Researcher: The target is an anti-sigma factor antagonist from Thermotogales, and every structure and outcome we discuss is computed, with nothing measured.

Target sequence: MQKSVMGDVVKFVIPEELELTNAQQIKKMIYEDAFEKGFKKVILDFSKTKYIDSTGLGVMVAIHKQALMNAGAVVFLHLDSNIKNLLKMTALDRILNIYDNEEEAVEFLNK

Starting nanobody, numbered straight along the chain: EVQLVESGGGVVQPGGSLRLSCVASRIGYTIEAAAWYRQTPGNQRDWLATILDEAITAYADSVKGRFTVSRDNAKNTVYLQMNSLRPEDTALYYCRDIFGGYWGQGTLVTVSS

Predicted starting complex, target first:
């Protein structure tokens, strides 16, 4: 999973699928490489992601909650329209920080 | 198969209060994240509130300040406390399990004098 650091912001590029078989590994990598290293500002880049199941949604929520507990935030960047519709249907779009522009995402995280 | 069961609906006067409850029918099933919706005849279901856990909630503008979503994890129950009820709150109220995608059958709330 591709990772990049821009000052105090860490970005992870999520693979093509986030689902039952890989969701816990991806969560573990983000916890170890962001939260355990003291990052409070996280971008999850979904530009490559085409499919998310209920386990993947649970991981997105878990990461959101952990960032808040650390007095930080996570942004969900470049979600495709089908995934955005899933979030709207579940009302998670009302809770999660969703952006289509990386610069705006960084501005949100720096507030 | 999991079904959610809403309860607590009834007839109440304007300005009154009701508390709705939502539980899962299957023993051992945990409602990890839930949302409340309401529906009037001929209309789509309107989202009202979402709860991820005790501290992470969101509300529709139409109910913010009047409705409170909460949960009791020991009872695996999700609640919607509705205060300052108005005639336009009359609707069928649904609970949804966000991660399982399950709905309840609805509980009717009628606000009239």
């Amino acid at each position: 999973m591709q990772k990049s650091v821009m000052g105090d912001v860490v970005k992870f590029v999520i693979p093509e699928e986030l689902e039952l078989t890989n969701a816990q590994q991806i969560k573990k990598m983000i916890y170890e490489d962001a939260f355990e290293k003291g990052f409070k500002k996280v971008i999850l880049d979904f530009s490559k992601t085409k499919y998310i199941d209920s386990t993947g949604l649970g991981v997105m929520v878990a990461i959101h909650k952990q960032a808040l507990m650390n007095a930080g935030a996570v942004v969900f960047l470049h979600l495709d329209s089908n995934i955005k519709n899933l979030l709207k249907m579940t009302a998670l779009d009302r809770i999660l920080n969703i952006y289509d522009n990386e610069e705006e995402a960084v501005e949100f995280l720096n507030k | 198969e999991v079904q959610l069961v809403e309860s607590g609906g009834g007839v109440v006067q304007p300005g009154g209060s009701l508390r709705l409850s939502c539980v899962a029918s299957r023993i051992g099933y945990t409602i990890e994240a839930a949302a409340w919706y309401r529906q009037t005849p001929g209309n789509q279901r309107d989202w009202l509130a979402t709860i991820l856990d005790e501290a992470i909630t969101a509300y529709a503008d139409s109910v913010k300040g009047r409705f409170t979503v909460s949960r009791d994890n020991a009872k695996n129950t999700v609640y919607l406390q509705m205060n300052s009820l108005r005639p336009e709150d009359t609707a069928l109220y649904y609970c949804r399990d966000i991660f399982g995608g399950y709905w309840g059958q609805g509980t009717l709330v009628t606000v009239s004098s």

Researcher: The first trial makes three replacements in the starting design: T to M at position 50, L to W at position 52 and R to V at position 96. What do the old residues touch, and what follows?

Modeller: In the parent, the binder's T50 packs against the target's I95, and L52 sits against the target's V61 and I95. The side chain of R96 hydrogen-bonds to the backbone of the target's M89. Together the replacements are predicted to be deleterious, so the parent stays. The model can't place any of the three new side chains reliably. Valine can't hydrogen-bond through its side chain as R96 does, which may contribute, but the trial doesn't separate the three.

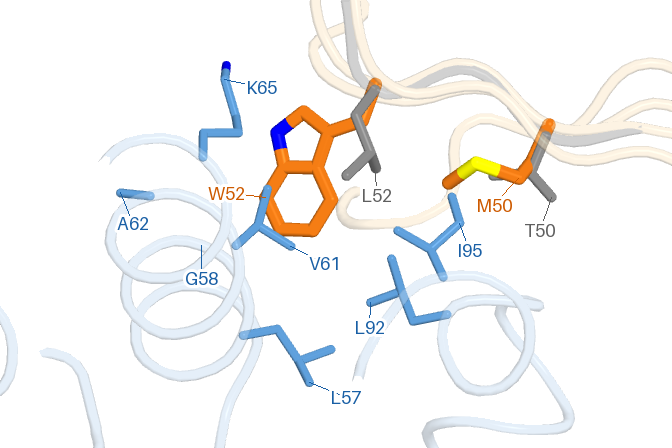
L to W at position 52 and T to M at position 50, laid onto the earlier pose, with old side chains gray, new ones orange and the target's L57, G58, V61, A62, K65, L92 and I95 blue. These views use one predicted model apiece and draw its polar contacts as dashes; the description keeps to bonds found in a majority of the models.

Researcher: Next is a single replacement, I to W at position 98. What does I98 do?

Modeller: It rests on the target's T90 and L92. Swapping it for tryptophan is computed to be unfavorable, and the parent is kept. W98 has no dependable position in the model. Since this is the only change, the likely problem is size: tryptophan is much bulkier than isoleucine.

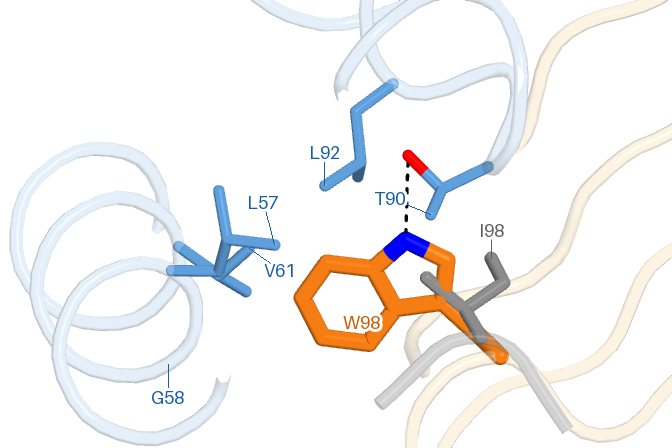
I to W at position 98, with the target's L57, G58, V61, T90 and L92.

Researcher: What about T to W at position 50, on its own this time?

Modeller: T50 is the small side chain against the target's I95. The result is a predicted loss, and the parent stands. No trustworthy contacts can be read for W50. Again, a large aromatic group probably asks for more room than a threonine leaves.

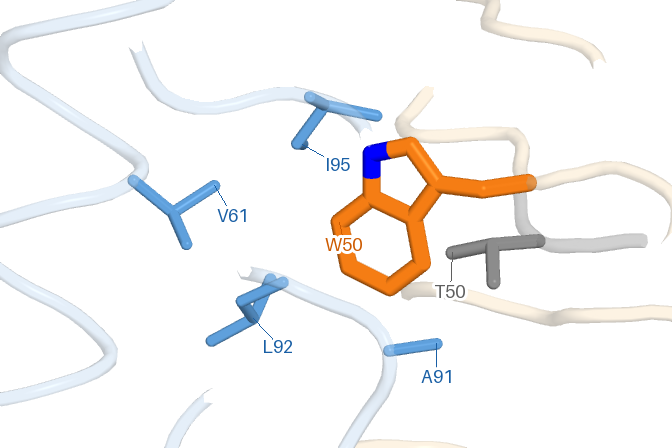
T to W at position 50, with the target's V61, A91, L92 and I95.

Researcher: The next trial pairs T to V at position 50 with F to Y at position 99. F99 is new to us; where does it sit?

Modeller: F99 lies against the target's L57, G58 and V61, while T50 still meets I95. Predicted binding is essentially unchanged, so neither replacement is carried forward. V50 touches the target's A91 as well as I95. Y99 keeps G58 and V61 but drops L57, and the binder's A58 lets go of I95. Small gains and losses may simply cancel.

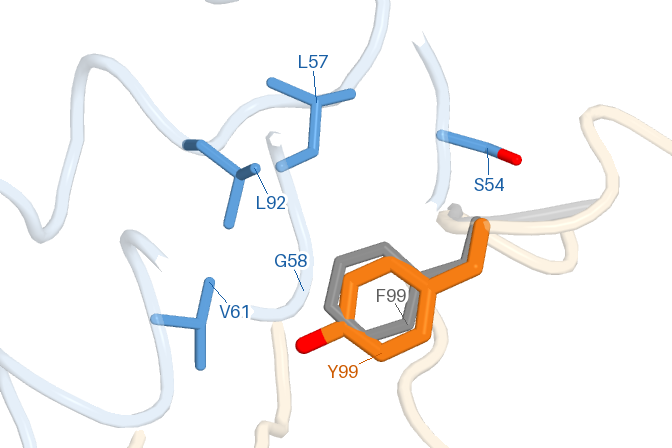
F to Y at position 99, with the target's S54, L57, G58, V61 and L92.

Researcher: Position 99 comes up again, now F to M, together with Y to V at position 59. Does Y59 touch the target?

Modeller: Not steadily; F99 is the one in contact, with L57, G58 and V61. The pair is predicted to be beneficial, and both replacements go into the new parent. M99 meets the same three target residues, and V59 still has no lasting contact. The contacts don't explain the gain, and the two changes can't be told apart here.

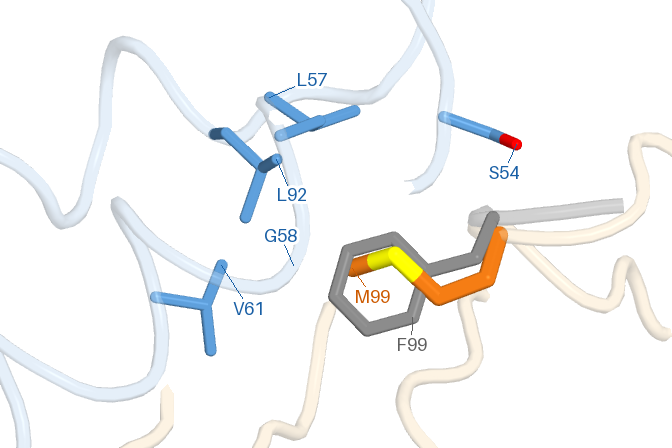
F to M at position 99, with the target's S54, L57, G58, V61 and L92.

Researcher: With V59 and M99 in the parent, the next trial is I to K at position 98.

Modeller: In this parent, I98 packs against the target's T90. Lysine there brings a large predicted loss, and the parent is unchanged. The model finds no reliable place for K98. A plausible reason is that a charged side chain is a poor substitute for a nonpolar one at this contact.

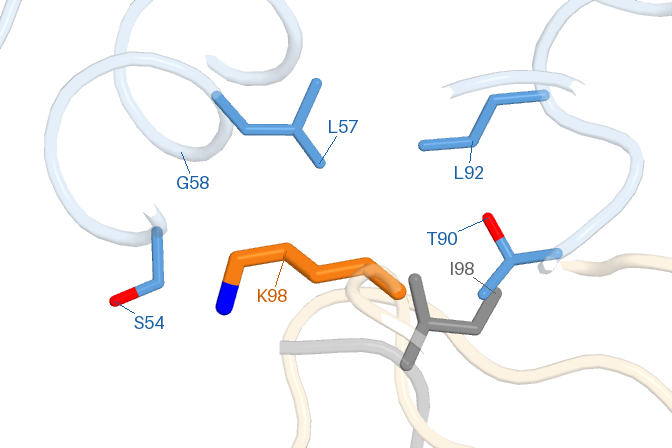
I to K at position 98, with the target's S54, L57, G58, T90 and L92.

Researcher: Now a subtle one: T to S at position 57. Is that residue important?

Modeller: T57 only grazes the target's I95. The replacement is predicted to be neutral and isn't adopted. S57 makes the same light contact, which fits how alike the two are: serine keeps the hydroxyl and loses one methyl group.

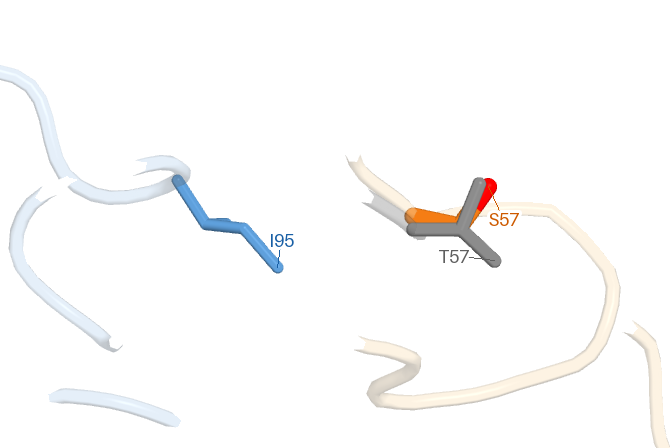
T to S at position 57, with the target's I95.

Researcher: The next trial changes two neighbors, L to T at position 52 and D to E at position 53.

Modeller: L52 packs on the target's V61 and I95, and its backbone hydrogen-bonds to K65. D53 also lies against K65. Together the replacements are computed to be strongly unfavorable, and the parent remains. Neither new residue is placed with confidence. Glutamate keeps the negative charge, whereas threonine is smaller and more polar than leucine, so position 52 is the likelier culprit, though the pair doesn't prove it.

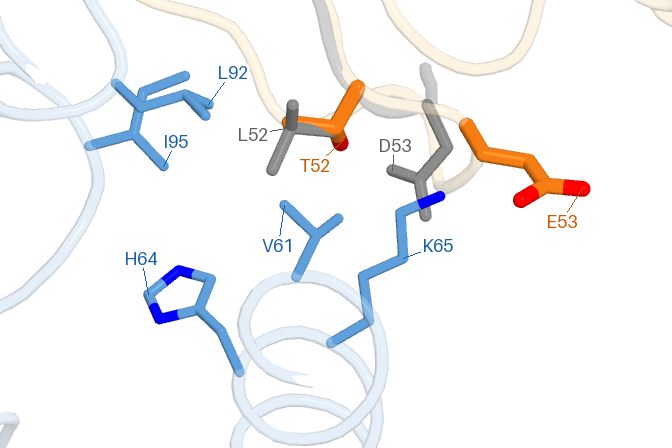
L to T at position 52 and D to E at position 53, laid onto the earlier pose, with the target's V61, H64, K65, L92 and I95.

Researcher: Position 52 again, this time L to E, with I to L at position 56 and T to M at position 57. What does I56 contribute?

Modeller: I56 packs on the target's K65 and L68. L52 still covers V61 and I95 with its backbone bonded to K65, and T57 grazes I95. The trio is expected to reduce affinity greatly, so none of it is kept. The modelled contacts of all three are too uncertain to read. A negative charge facing V61 and I95 is a reasonable suspect, but three changes came at once.

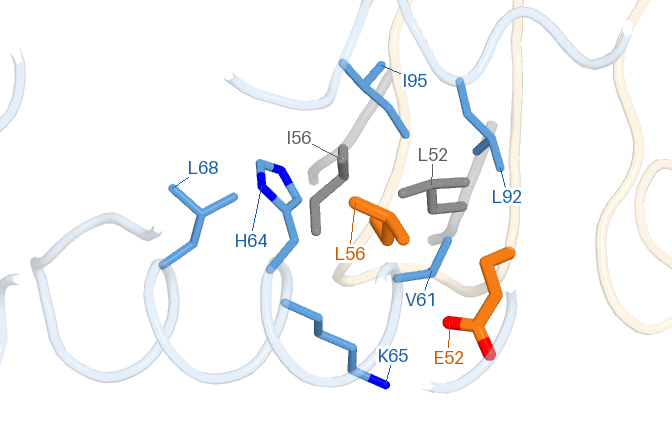
I to L at position 56 and L to E at position 52, with the target's V61, H64, K65, L68, L92 and I95.

Researcher: Then a cleaner test of the same position: L to R at 52, alone.

Modeller: The old contacts are the same: V61, I95 and the backbone bond to K65. Predicted binding is sharply reduced, and the parent holds. R52 doesn't settle anywhere dependable. Here the blame falls on position 52 itself, probably because a charged side chain suits nonpolar V61 and I95 badly.

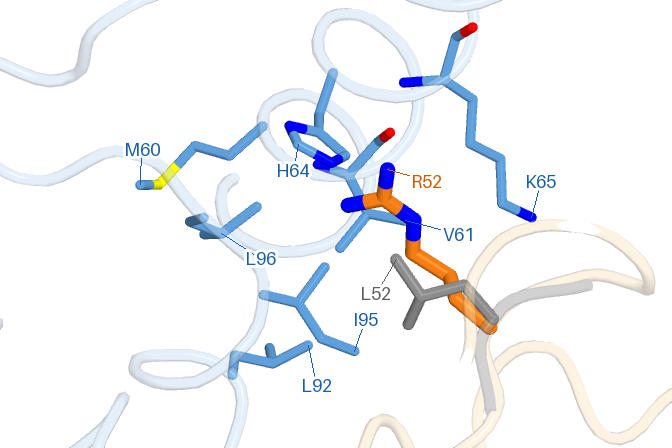
L to R at position 52, laid onto the earlier pose, with the target's M60, V61, H64, K65, L92, I95 and L96.

Researcher: What happens with A to G at position 58, which removes just a methyl group?

Modeller: That methyl belongs to a residue packed on the target's R94 and I95. Losing it is predicted to be highly deleterious, and A58 stays in the parent. The model no longer gives a firm position at 58. Glycine has no side chain to fill the contact, which may be why so small a change costs so much.

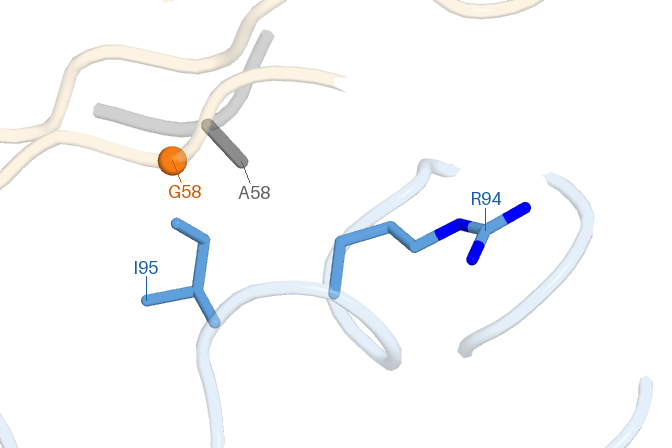
A to G at position 58, with the target's R94 and I95.

Researcher: The next trial keeps both sites nonpolar: T to I at position 50 and L to F at position 52.

Modeller: T50 packs on I95, and L52 on V61 and I95 with its backbone bond to K65. The combination gives a large predicted loss, and the parent doesn't change. I50 and F52 both lack a reliable placement. Both are bulkier than what they replace, so being nonpolar may not be enough, but the trial can't say which one matters.

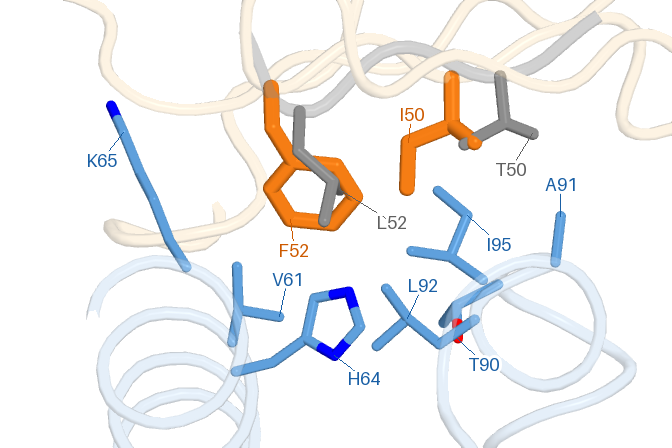
L to F at position 52 and T to I at position 50, with the target's V61, H64, K65, T90, A91, L92 and I95.

Researcher: Back to position 57, with T to P.

Modeller: T57 has only its faint contact with I95. Even so, proline is computed to be unfavorable, and the parent is retained. P57 has no settled pose. So little contact is at stake that the chain itself is the likelier issue: proline's ring restricts the backbone, which serine doesn't.

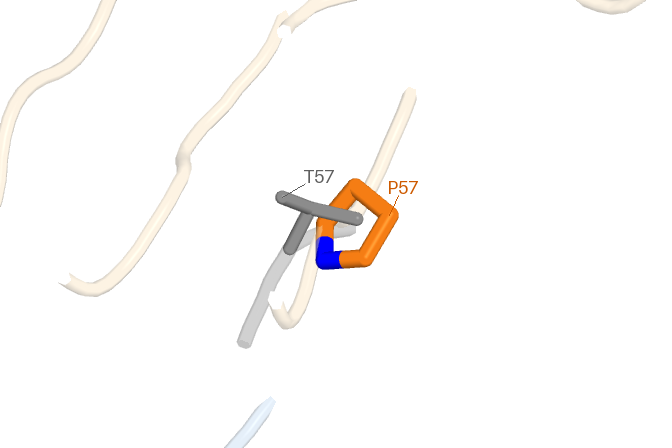
T to P at position 57, with no target residue close enough to be drawn.

Researcher: Now M to L at position 99, alone.

Modeller: M99 packs on the target's L57, G58 and V61. Leucine is expected to enhance affinity, and L99 joins the parent. It touches L57 and G58 but no longer V61, so the contacts don't account for the gain. Leucine's stiffer side chain may help.

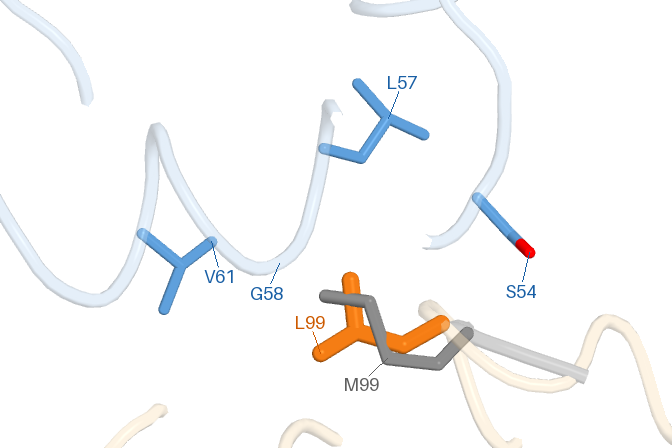
M to L at position 99, with the target's S54, L57, G58 and V61.

Researcher: The following trial combines L to Y at position 52 with A to K at position 58.

Modeller: L52 now packs on K65 as well as V61 and I95, and A58 lies on R94 and I95. The pair is predicted to be severely deleterious, leaving the parent as it was. Neither new side chain can be located with confidence. Lysine would bring a positive charge near the target's positive R94, which may hurt, though tyrosine's share is unknown.

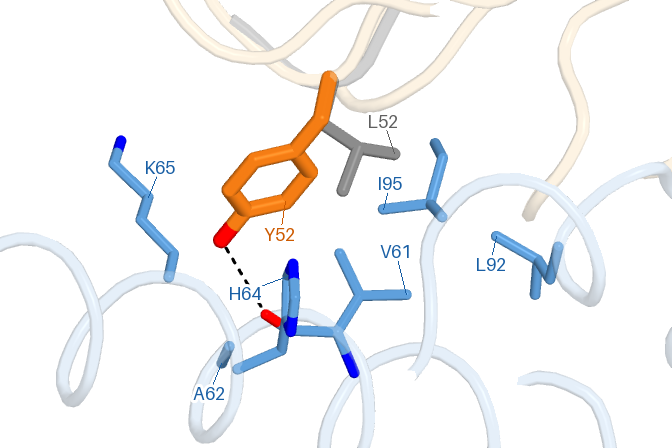
L to Y at position 52, with the target's V61, A62, H64, K65, L92 and I95.

Researcher: A to G at position 55 is next. Does A55 reach the target?

Modeller: It has no steady contact. The replacement is nevertheless predicted to be beneficial, and G55 is carried forward. G55 makes no contact either, but the binder's E32 gains a backbone hydrogen bond to the target's K65, and L52 adds packing on L92. Glycine's flexibility may let the loop settle better.

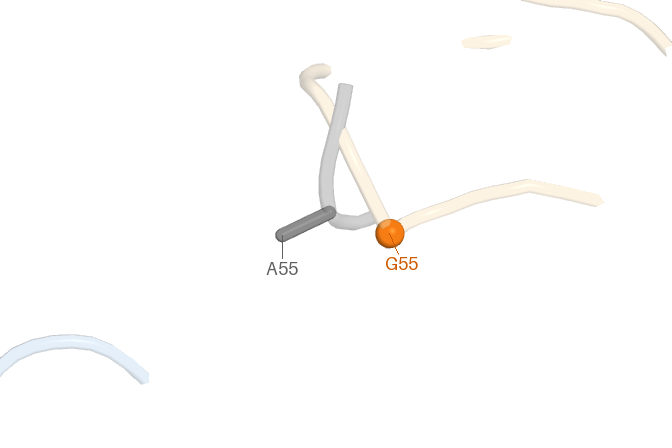
A to G at position 55, with no target residue close enough to be drawn.

Researcher: Three replacements come next: D to G at position 53, A to P at position 58 and L to F at position 99.

Modeller: D53 lightly touches K65, A58 packs on I95, and L99 on L57 and G58. Predicted binding is greatly reduced, and all three are dropped. None of the new residues is reliably positioned. Glycine gives up D53's negative charge near K65, but the trial can't divide the loss among the three.

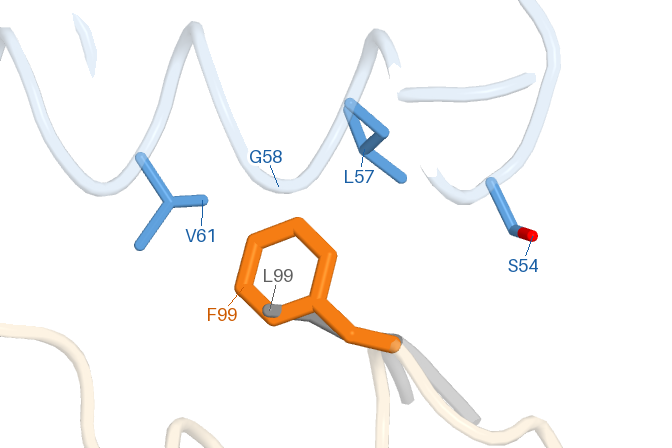
L to F at position 99, laid onto the earlier pose, with the target's S54, L57, G58 and V61.

Researcher: Another triple: A to V at position 33, L to I at position 52 and I to L at position 56.

Modeller: A33 has no steady contact. L52 packs on V61, L92 and I95, with its backbone bonded to K65, and I56 on K65 and L68. The set is computed to be favorable, and all three enter the parent. V33 now reaches V61; I52 packs on V61, K65, L92 and I95; L56 meets H64, L68 and I95. In exchange, E32's backbone bond to K65 and T50's packing on I95 disappear. Better nonpolar coverage may outweigh those losses, with no single replacement earning the credit.

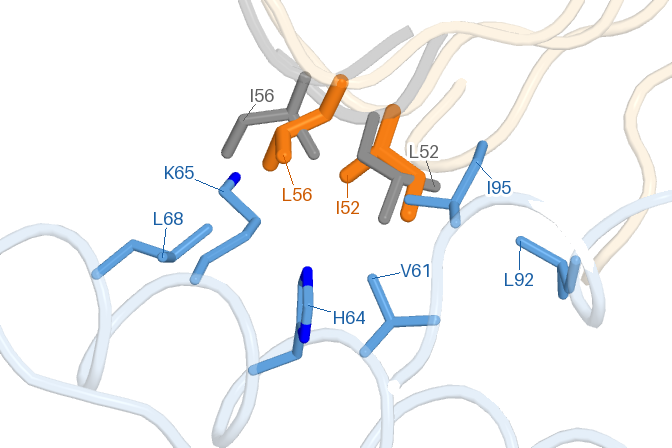
L to I at position 52 and I to L at position 56, with the target's V61, H64, K65, L68, L92 and I95.

Researcher: And T to V at position 57, A to M at position 58 and L to P at position 99?

Modeller: T57 grazes I95, A58 packs on R94 and I95, and L99 on L57 and G58. This is a large predicted loss, so the parent survives intact. The model places none of the three with confidence. Methionine is much larger than alanine, and proline is rigid; either could be responsible.

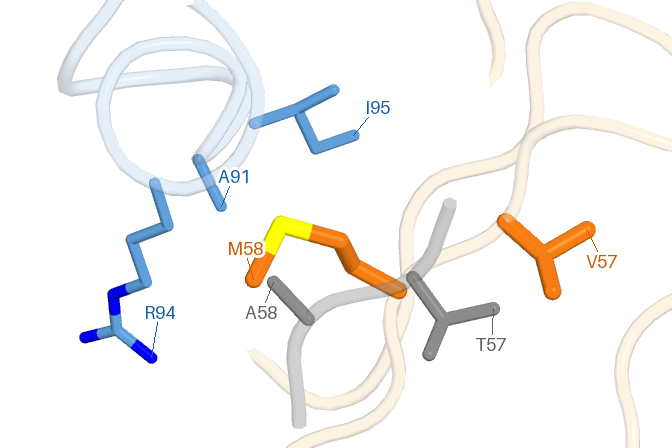
A to M at position 58 and T to V at position 57, with the target's A91, R94 and I95.

Researcher: Which design finishes as the best?

Modeller: The parent from the trial that brought in V33, I52 and L56. It also carries G55, V59 and L99, and its predicted improvement over the start is large.

Final design: EVQLVESGGGVVQPGGSLRLSCVASRIGYTIEVAAWYRQTPGNQRDWLATIIDEGLTAVADSVKGRFTVSRDNAKNTVYLQMNSLRPEDTALYYCRDILGGYWGQGTLVTVSS

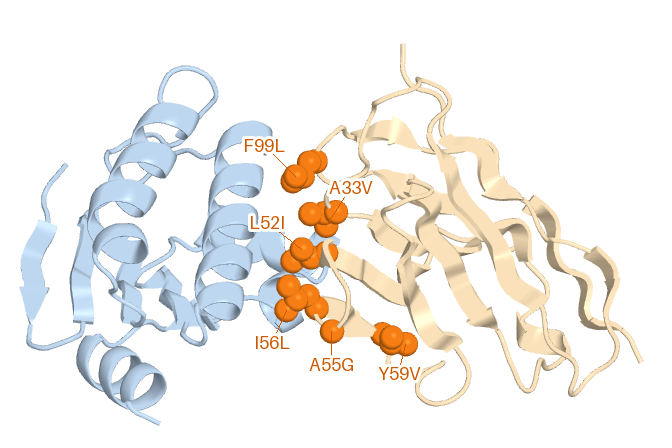
The whole final complex, target pale blue and binder pale orange, with the side chains that differ from the start as orange spheres.

Researcher: What does this target want from a binder?

Modeller: The predictions favor a compact, nonpolar surface. Position 52 is central: leucine or isoleucine suits the target's V61 and I95. Arginine fails alone, and the polar, acidic and aromatic options tried there fail in combinations. Position 98 favors isoleucine over tryptophan or lysine. Position 99 favors leucine over methionine; phenylalanine and proline appear only in losing groups there, and tyrosine in a neutral pair.

Researcher: And the tighter spots?

Modeller: Keep alanine at 58, against R94 and I95: glycine alone is costly, and lysine, proline and methionine all sit in losing groups. At 50, stay small. Threonine's side chain hydrogen-bonds to the backbone of the target's T90 in the final model, valine is tolerated in a pair, and tryptophan is unfavorable. At 57, threonine or serine works, but proline doesn't. Glycine is favored at 55 despite touching nothing.

Researcher: Where does doubt remain?

Modeller: V33, L56 and V59 arrived with other changes, so their own value is unproven; leucine at 56 also appears in a losing trio. W47, packed on A91 and R94, and D61, in a salt bridge with R94, are never varied, so keeping them is the cautious choice. Above all, avoid charge or excess bulk where the binder meets V61, T90 and I95.